Scientist: The target is an AP2/ERF domain-containing protein from Catenulispora, possibly just one domain of it: MNVSSHPTIPGLCNGWGDGFFSTIRAMNLPEGRRWRTNAWRTRENTHDYLGDFTSRADAVAAVAEWAGGDL

The starting nanobody, numbered sequentially like the target, is: QVQLQESGGGLVQAGGSLRLSCAVSGSISSIELTGWYRQAPGKQREFVASIIRGGSTEYRDSVKGRFTISRDNAKNTVYLQMNSLKPEDTAVYYCNALLYDTYDISGLYSYWGQGTQVTVSS

Co-folded model of the target and the binder:
Amino acid sequence: MNVSSHPTIPGLCNGWGDGFFSTIRAMNLPEGRRWRTNAWRTRENTHDYLGDFTSRADAVAAVAEWAGGDL
Amino acid sequence: QVQLQESGGGLVQAGGSLRLSCAVSGSISSIELTGWYRQAPGKQREFVASIIRGGSTEYRDSVKGRFTISRDNAKNTVYLQMNSLKPEDTAVYYCNALLYDTYDISGLYSYWGQGTQVTVSS
């Protein structure tokens, strides 16, 4: 899985690999800072919301598990 | 408002080539994922090819080696070069884009073009 920061949108990073694309967006919510995580199956053109995580690392791990796990 | 306009479709003999274009216009901050899908009459829409902002590509197995997707970031345009065309490639080709709107960057929004007809005769 490849991960990089978005070049122009602060607090946004992308994760991608074979058949998927994802966004991990830092959000300042009333409960604290969260990483809102969304992923797409590019071949199916479908979308899954994976959650708001308390760390960027947990968000990245969630995308990796979602991509490599059972569908 | 964001609009996608496909062009470059038409009638071509088997073995021929076409180049499709999808021009993305409107209030665009960043285009993250673009792709081509096709639908023949009576069939479900199927994936053809995709490209992310960073340049990574994916292809349907049946078009690998014949089709090439590319993008021109300066023009907000994605291309599908179709070579060695076969009658089974006959379909309406749609482009799709996932992008951030200039006025609302809270979420990634999906947009579809109206389609362009590709007809490959034997």

Colleague: All structures and binding outcomes here are computed predictions rather than measurements.

Scientist: The first round changes the binder's Y to E at position 59, Y to H at 100 and S to M at 106. What happens?

Colleague: The modelled interface holds about level, so we keep the starting design. In CDR3, H100 lies against target I9 and L12 as tyrosine did, and M106 rests more fully on target R25. Binder positions 59 and 105, however, lose their backbone hydrogen bonds to target R43 and R25, respectively. Gains and losses may cancel.

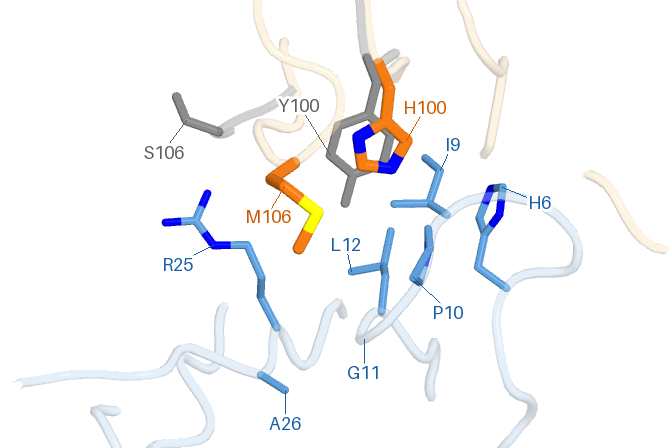
Y to H at 100 and S to M at 106 near target I9, L12 and R25, with old side chains gray, new ones orange and target residues blue. Dashes in these pictures mark polar contacts in a single prediction; the text follows the consensus of the predictions, so the two can differ.

Scientist: What about S to A at 30, E to F at 58 and N to I at 96?

Colleague: The modelled interface deteriorates sharply, with no reliable placement of the binder. S30 in CDR1 was hydrogen-bonded to target H6. E58 in CDR2 was hydrogen-bonded to target G19 and T42 and salt-bridged to R43, which phenylalanine's ring cannot reproduce. N96 only grazed target N45. Any of these edits could contribute.

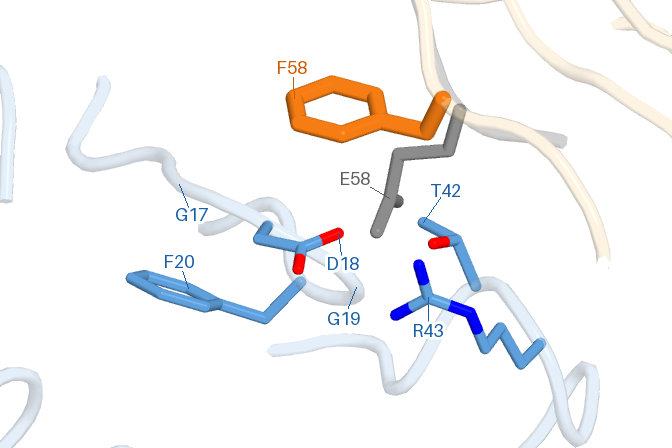
E to F at 58, with target D18, G19, T42 and R43.

Scientist: And L to F at 33 with I to K at 105?

Colleague: The modelled interface improves, making this the best design so far. F33 in CDR1 sits on target T42 as leucine did, and K105 keeps the backbone hydrogen bond to target R25. Binder E32 takes over from R53 in bonding to target N14. The larger ring may fit more snugly, but such similar contacts don't really explain the gain.

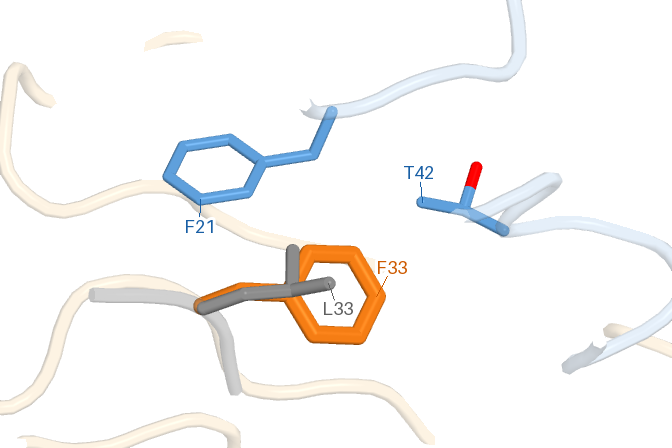
L to F at 33, beside target F21 and T42.

Scientist: From there, S to T at 30, F to Q at 33 and E to N at 58?

Colleague: The modelled interface deteriorates badly, and no convincing binding mode emerges. Glutamine replaces the ring on target T42 with a polar group, while asparagine is shorter than glutamate and cannot form its salt bridge with target R43. Both are plausible costs.

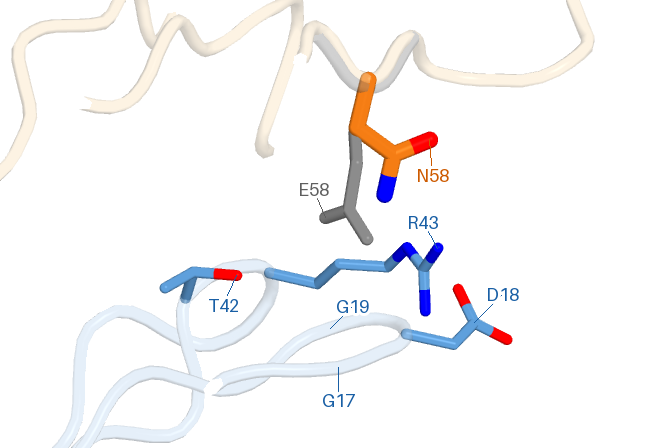
E to N at 58, overlaid on the earlier design's pose near target G19 and R43.

Scientist: How do E to Y at 32 and S to Q at 106 fare?

Colleague: There is a large deterioration in the modelled interface, leaving the binder's placement uncertain. E32 in CDR1 was hydrogen-bonded to target H6 and N14 while lying against F21, a space that may be too tight for tyrosine. S106 bonded to target R25 through its backbone, which glutamine could in principle preserve.

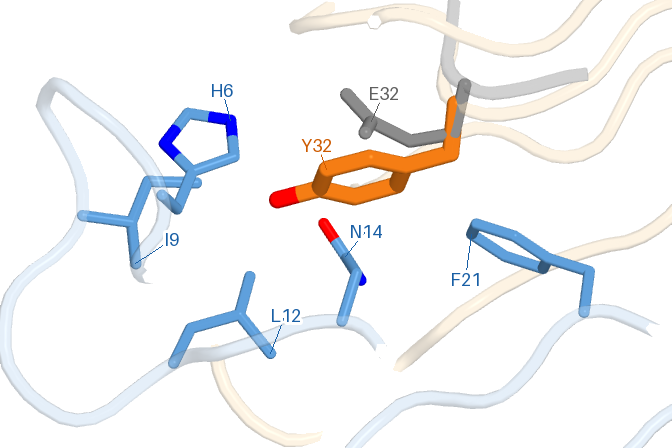
E to Y at 32, among target H6, N14 and F21.

Scientist: Next is E to N at 58, L to Y at 98 and L to W at 108.

Colleague: The modelled interface deteriorates greatly. Both new CDR3 rings keep contact with target W40, and Y98 hydrogen-bonds to target N45, W108 to target T23. But N58 only brushes target G17 to G19, losing glutamate's hydrogen bond and salt bridge, and binder Y37 and N96 lose their bonds to target N45. The added bulk apparently cannot compensate.

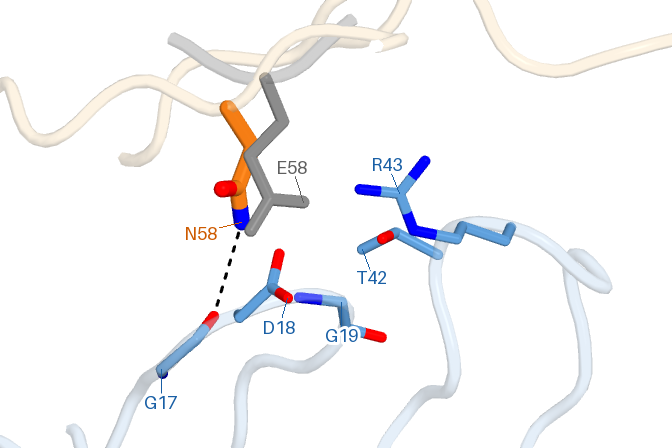
E to N at 58, near target G17, D18, G19 and R43.

Scientist: What comes of R to D at 53 and S to V at 106?

Colleague: The modelled interface deteriorates. R53 in CDR2 lay along target H6 and P7, whereas the short aspartate only hydrogen-bonds to H6. V106 trades the backbone bond to target R25 for contact with M27. Losing arginine's long surface may be the cost, though the edits aren't separated.

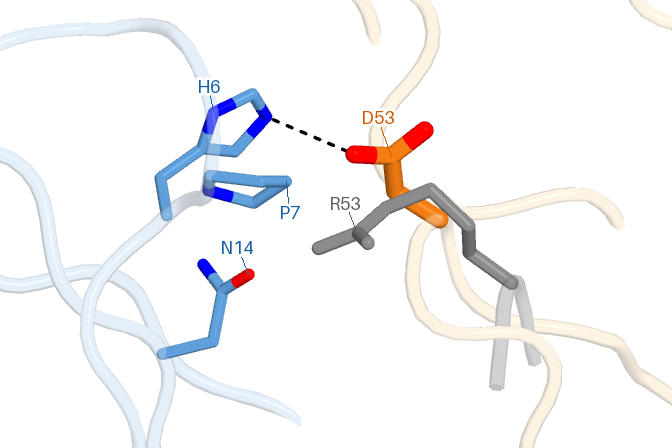
R to D at 53, beside target H6 and P7.

Scientist: Suppose S goes to R at 30 and F to Y at 33?

Colleague: The modelled interface deteriorates steeply, with no trustworthy pose. Serine only skimmed target H6, and arginine needs much more room. Tyrosine adds a hydroxyl to the ring that sat on target T42. Either might crowd the contact.

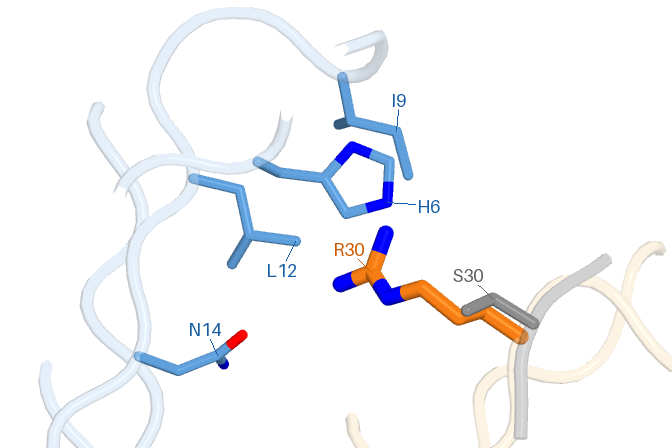
S to R at 30, near target H6 and I9.

Scientist: And E to H at 32 with L to D at 98?

Colleague: This brings a severe deterioration in the modelled interface, and the binder finds no dependable position. Histidine may not reproduce glutamate's bonds to target H6 and N14. Aspartate puts a charge where leucine covered target W40, and burying an unpaired charge is generally costly.

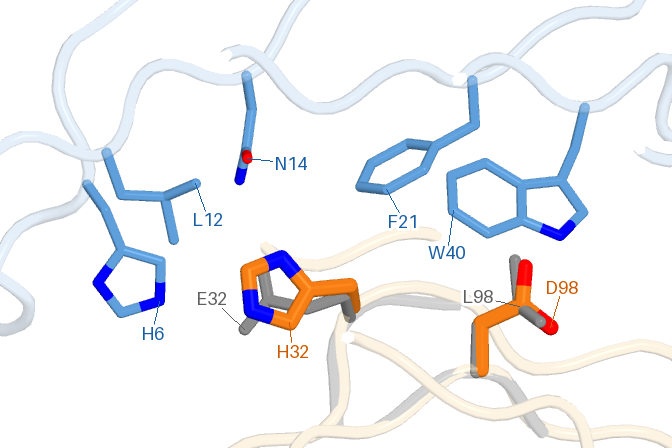
E to H at 32 and L to D at 98, overlaid on the earlier pose near target H6, N14 and W40.

Scientist: What about I to V at 52, Y to T at 100 and S to K at 106?

Colleague: The modelled interface deteriorates. V52 in CDR2 retains contact with target W16 and adds F21, but the small T100 gives up tyrosine's packing against target I9 and L12. K106 loses the backbone bond to target R25 and brings a like charge near it. I suspect the CDR3 edits.

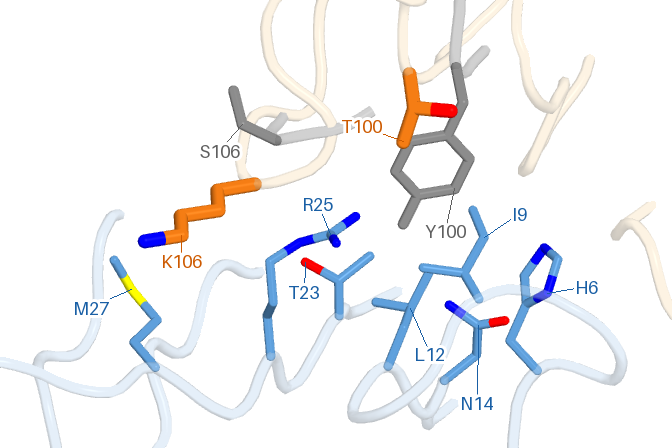
Y to T at 100 and S to K at 106, with target I9, L12 and R25.

Scientist: Then I to N at 52 and E to K at 58?

Colleague: The modelled interface deteriorates drastically, yielding no credible arrangement. Asparagine puts a polar group where isoleucine met target W16. Lysine reverses the charge that paired with target R43, and proximity to the acidic target D18 apparently does not rescue it.

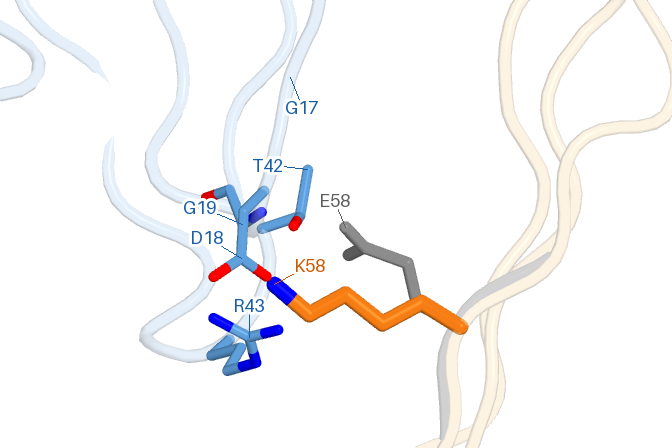
E to K at 58, overlaid on the earlier pose near target D18 and R43.

Scientist: How about S to Y at 30, F to I at 33 and S to T at 106?

Colleague: The modelled interface deteriorates despite new contacts. Y30 lies on target H6 and T8, I33 shifts from target T42 to F21, and T106 packs and hydrogen-bonds with target R25. Meanwhile binder E32 loses its bond to target N14, and binder Y37 and N96 lose theirs to target N45, suggesting a less favorable overall fit.

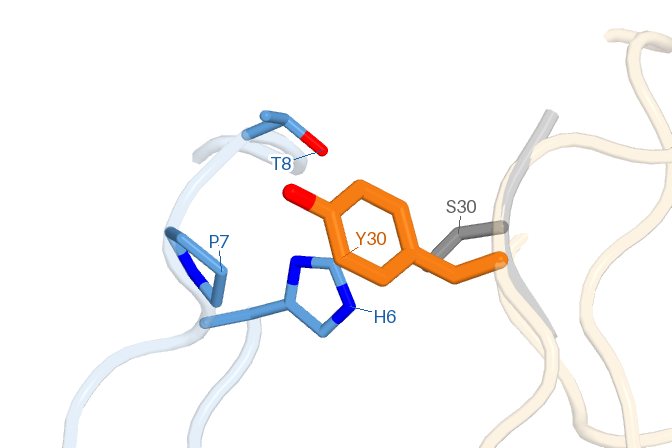
S to Y at 30, beside target H6, P7 and T8.

Scientist: And S to T at 30 with N to G at 96?

Colleague: The modelled interface deteriorates heavily, with no pose to rely on. Threonine adds just a methyl near target H6. Glycine removes the side chain that was hydrogen-bonded to target N45 and may loosen the base of CDR3. The contacts alone don't explain so large a drop.

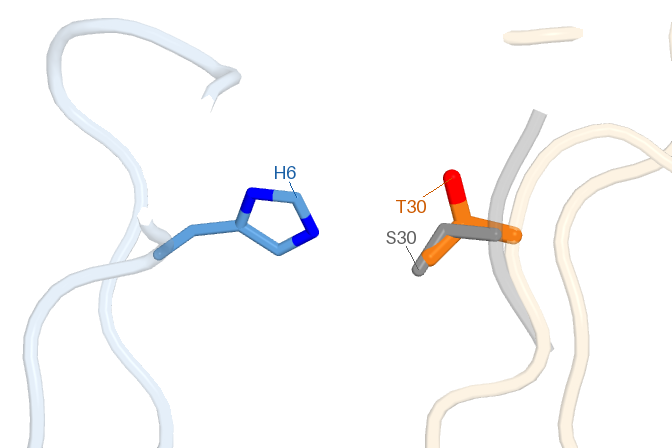
S to T at 30, next to target H6.

Scientist: What happens with S to V at 106, G to D at 107 and L to P at 108?

Colleague: The modelled interface improves greatly, and this becomes the best design so far. V106 exchanges the backbone bond to target R25 for packing on M27. Where glycine only grazed target R25, D107 forms a salt bridge with target R36. P108 rests on target N38 and W40, where leucine met F21 and W40. Charge pairing and a stiffer loop may both help. V106 also appeared in a losing variant, so it doesn't guarantee a gain.

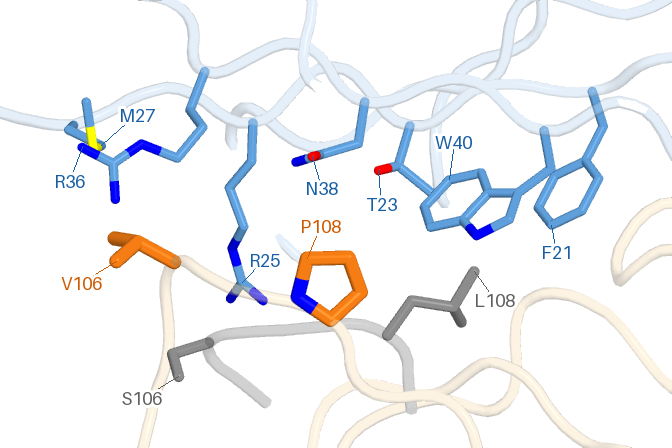
L to P at 108 and S to V at 106, with target M27, R36, N38 and W40.

Scientist: On that design, I to V at 52 and E to Q at 58?

Colleague: The modelled interface improves, so both edits join the best design so far. V52 keeps isoleucine's contacts with target W16 and F21. E58, by now without its salt bridge, sat near the like-charged target D18. Q58 drops the bond to target T42 but hydrogen-bonds to the backbone of target G17 and G19. Glutamine plausibly removes repulsion while keeping the reach that asparagine lacks, though it isn't tested alone.

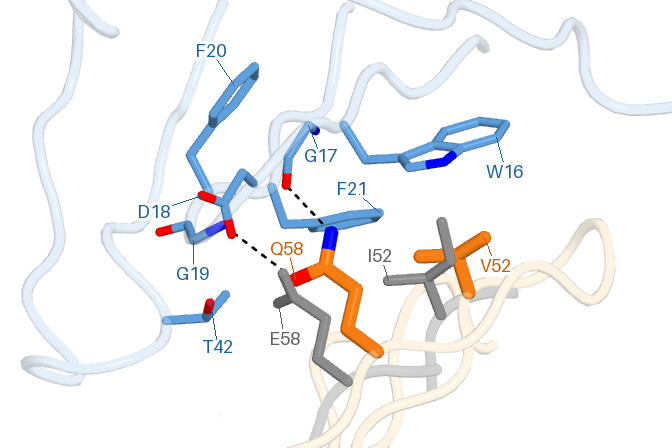
E to Q at 58 and I to V at 52, with target W16, G17, D18, G19 and F21.

Scientist: And S to Y at 29 with E to Q at 32?

Colleague: The modelled interface deteriorates, so neither is kept. Y29 in CDR1 settles against target I9, which serine scarcely reached. Q32 preserves glutamate's bond to target N14 and its packing on F21 and T23. These contacts leave the decline unexplained.

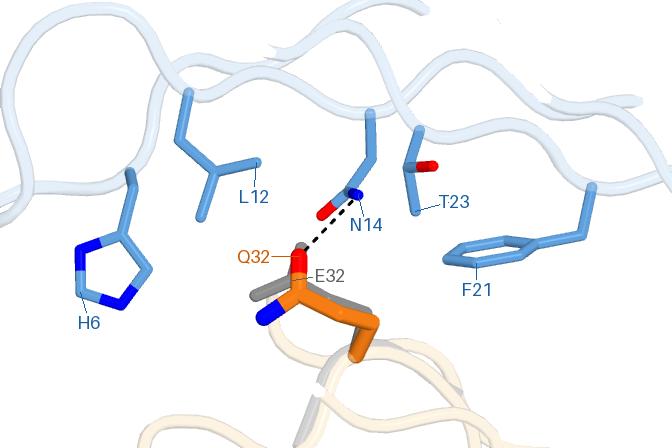
E to Q at 32, among target N14, F21 and T23.

Scientist: Which design is best overall?

Colleague: The one carrying F33, V52, Q58, K105, V106, D107 and P108. Its modelled interface is confidently placed and greatly improved over the start: QVQLQESGGGLVQAGGSLRLSCAVSGSISSIEFTGWYRQAPGKQREFVASIVRGGSTQYRDSVKGRFTISRDNAKNTVYLQMNSLKPEDTAVYYCNALLYDTYDKVDPYSYWGQGTQVTVSS

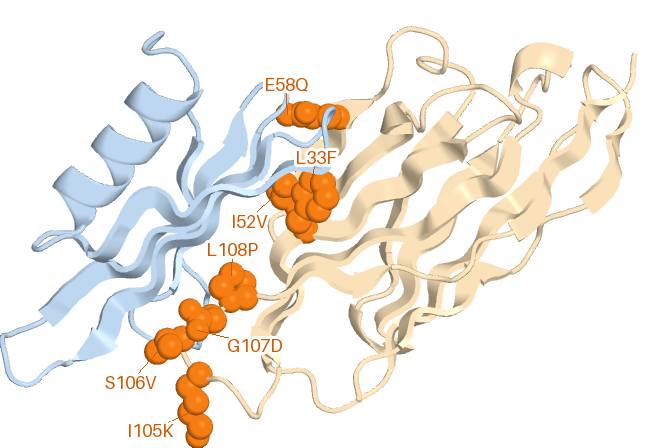
The final complex, with the target pale blue, the binder pale orange and side chains that differ from the start as orange spheres.

Scientist: So what does this target want from a binder?

Colleague: The predictions favor nonpolar cover for its aromatic residues: binder F33 on target F21 and T42, V52 on target W16 and F21, L98 on target F21 and W40, and P108 on target N38 and W40. Binder V106 adds cover on target M27, and Y100 spreads a ring across target L12, T23 and R25. Framework Y37, F47 and W112 support these loops along target T42, R43 and N45.

For polar contacts, they favor an acid at 107 facing target R36, glutamine at 58 for the backbone around target D18, glutamate at 32 for target N14, and a small serine at 30 and long arginine at 53 beside target H6.

They argue against polar replacements at 33, 52 and 98, rings at 32, and short, aromatic or positive side chains at 58. Since the edits always come in groups, these individual preferences remain inferences.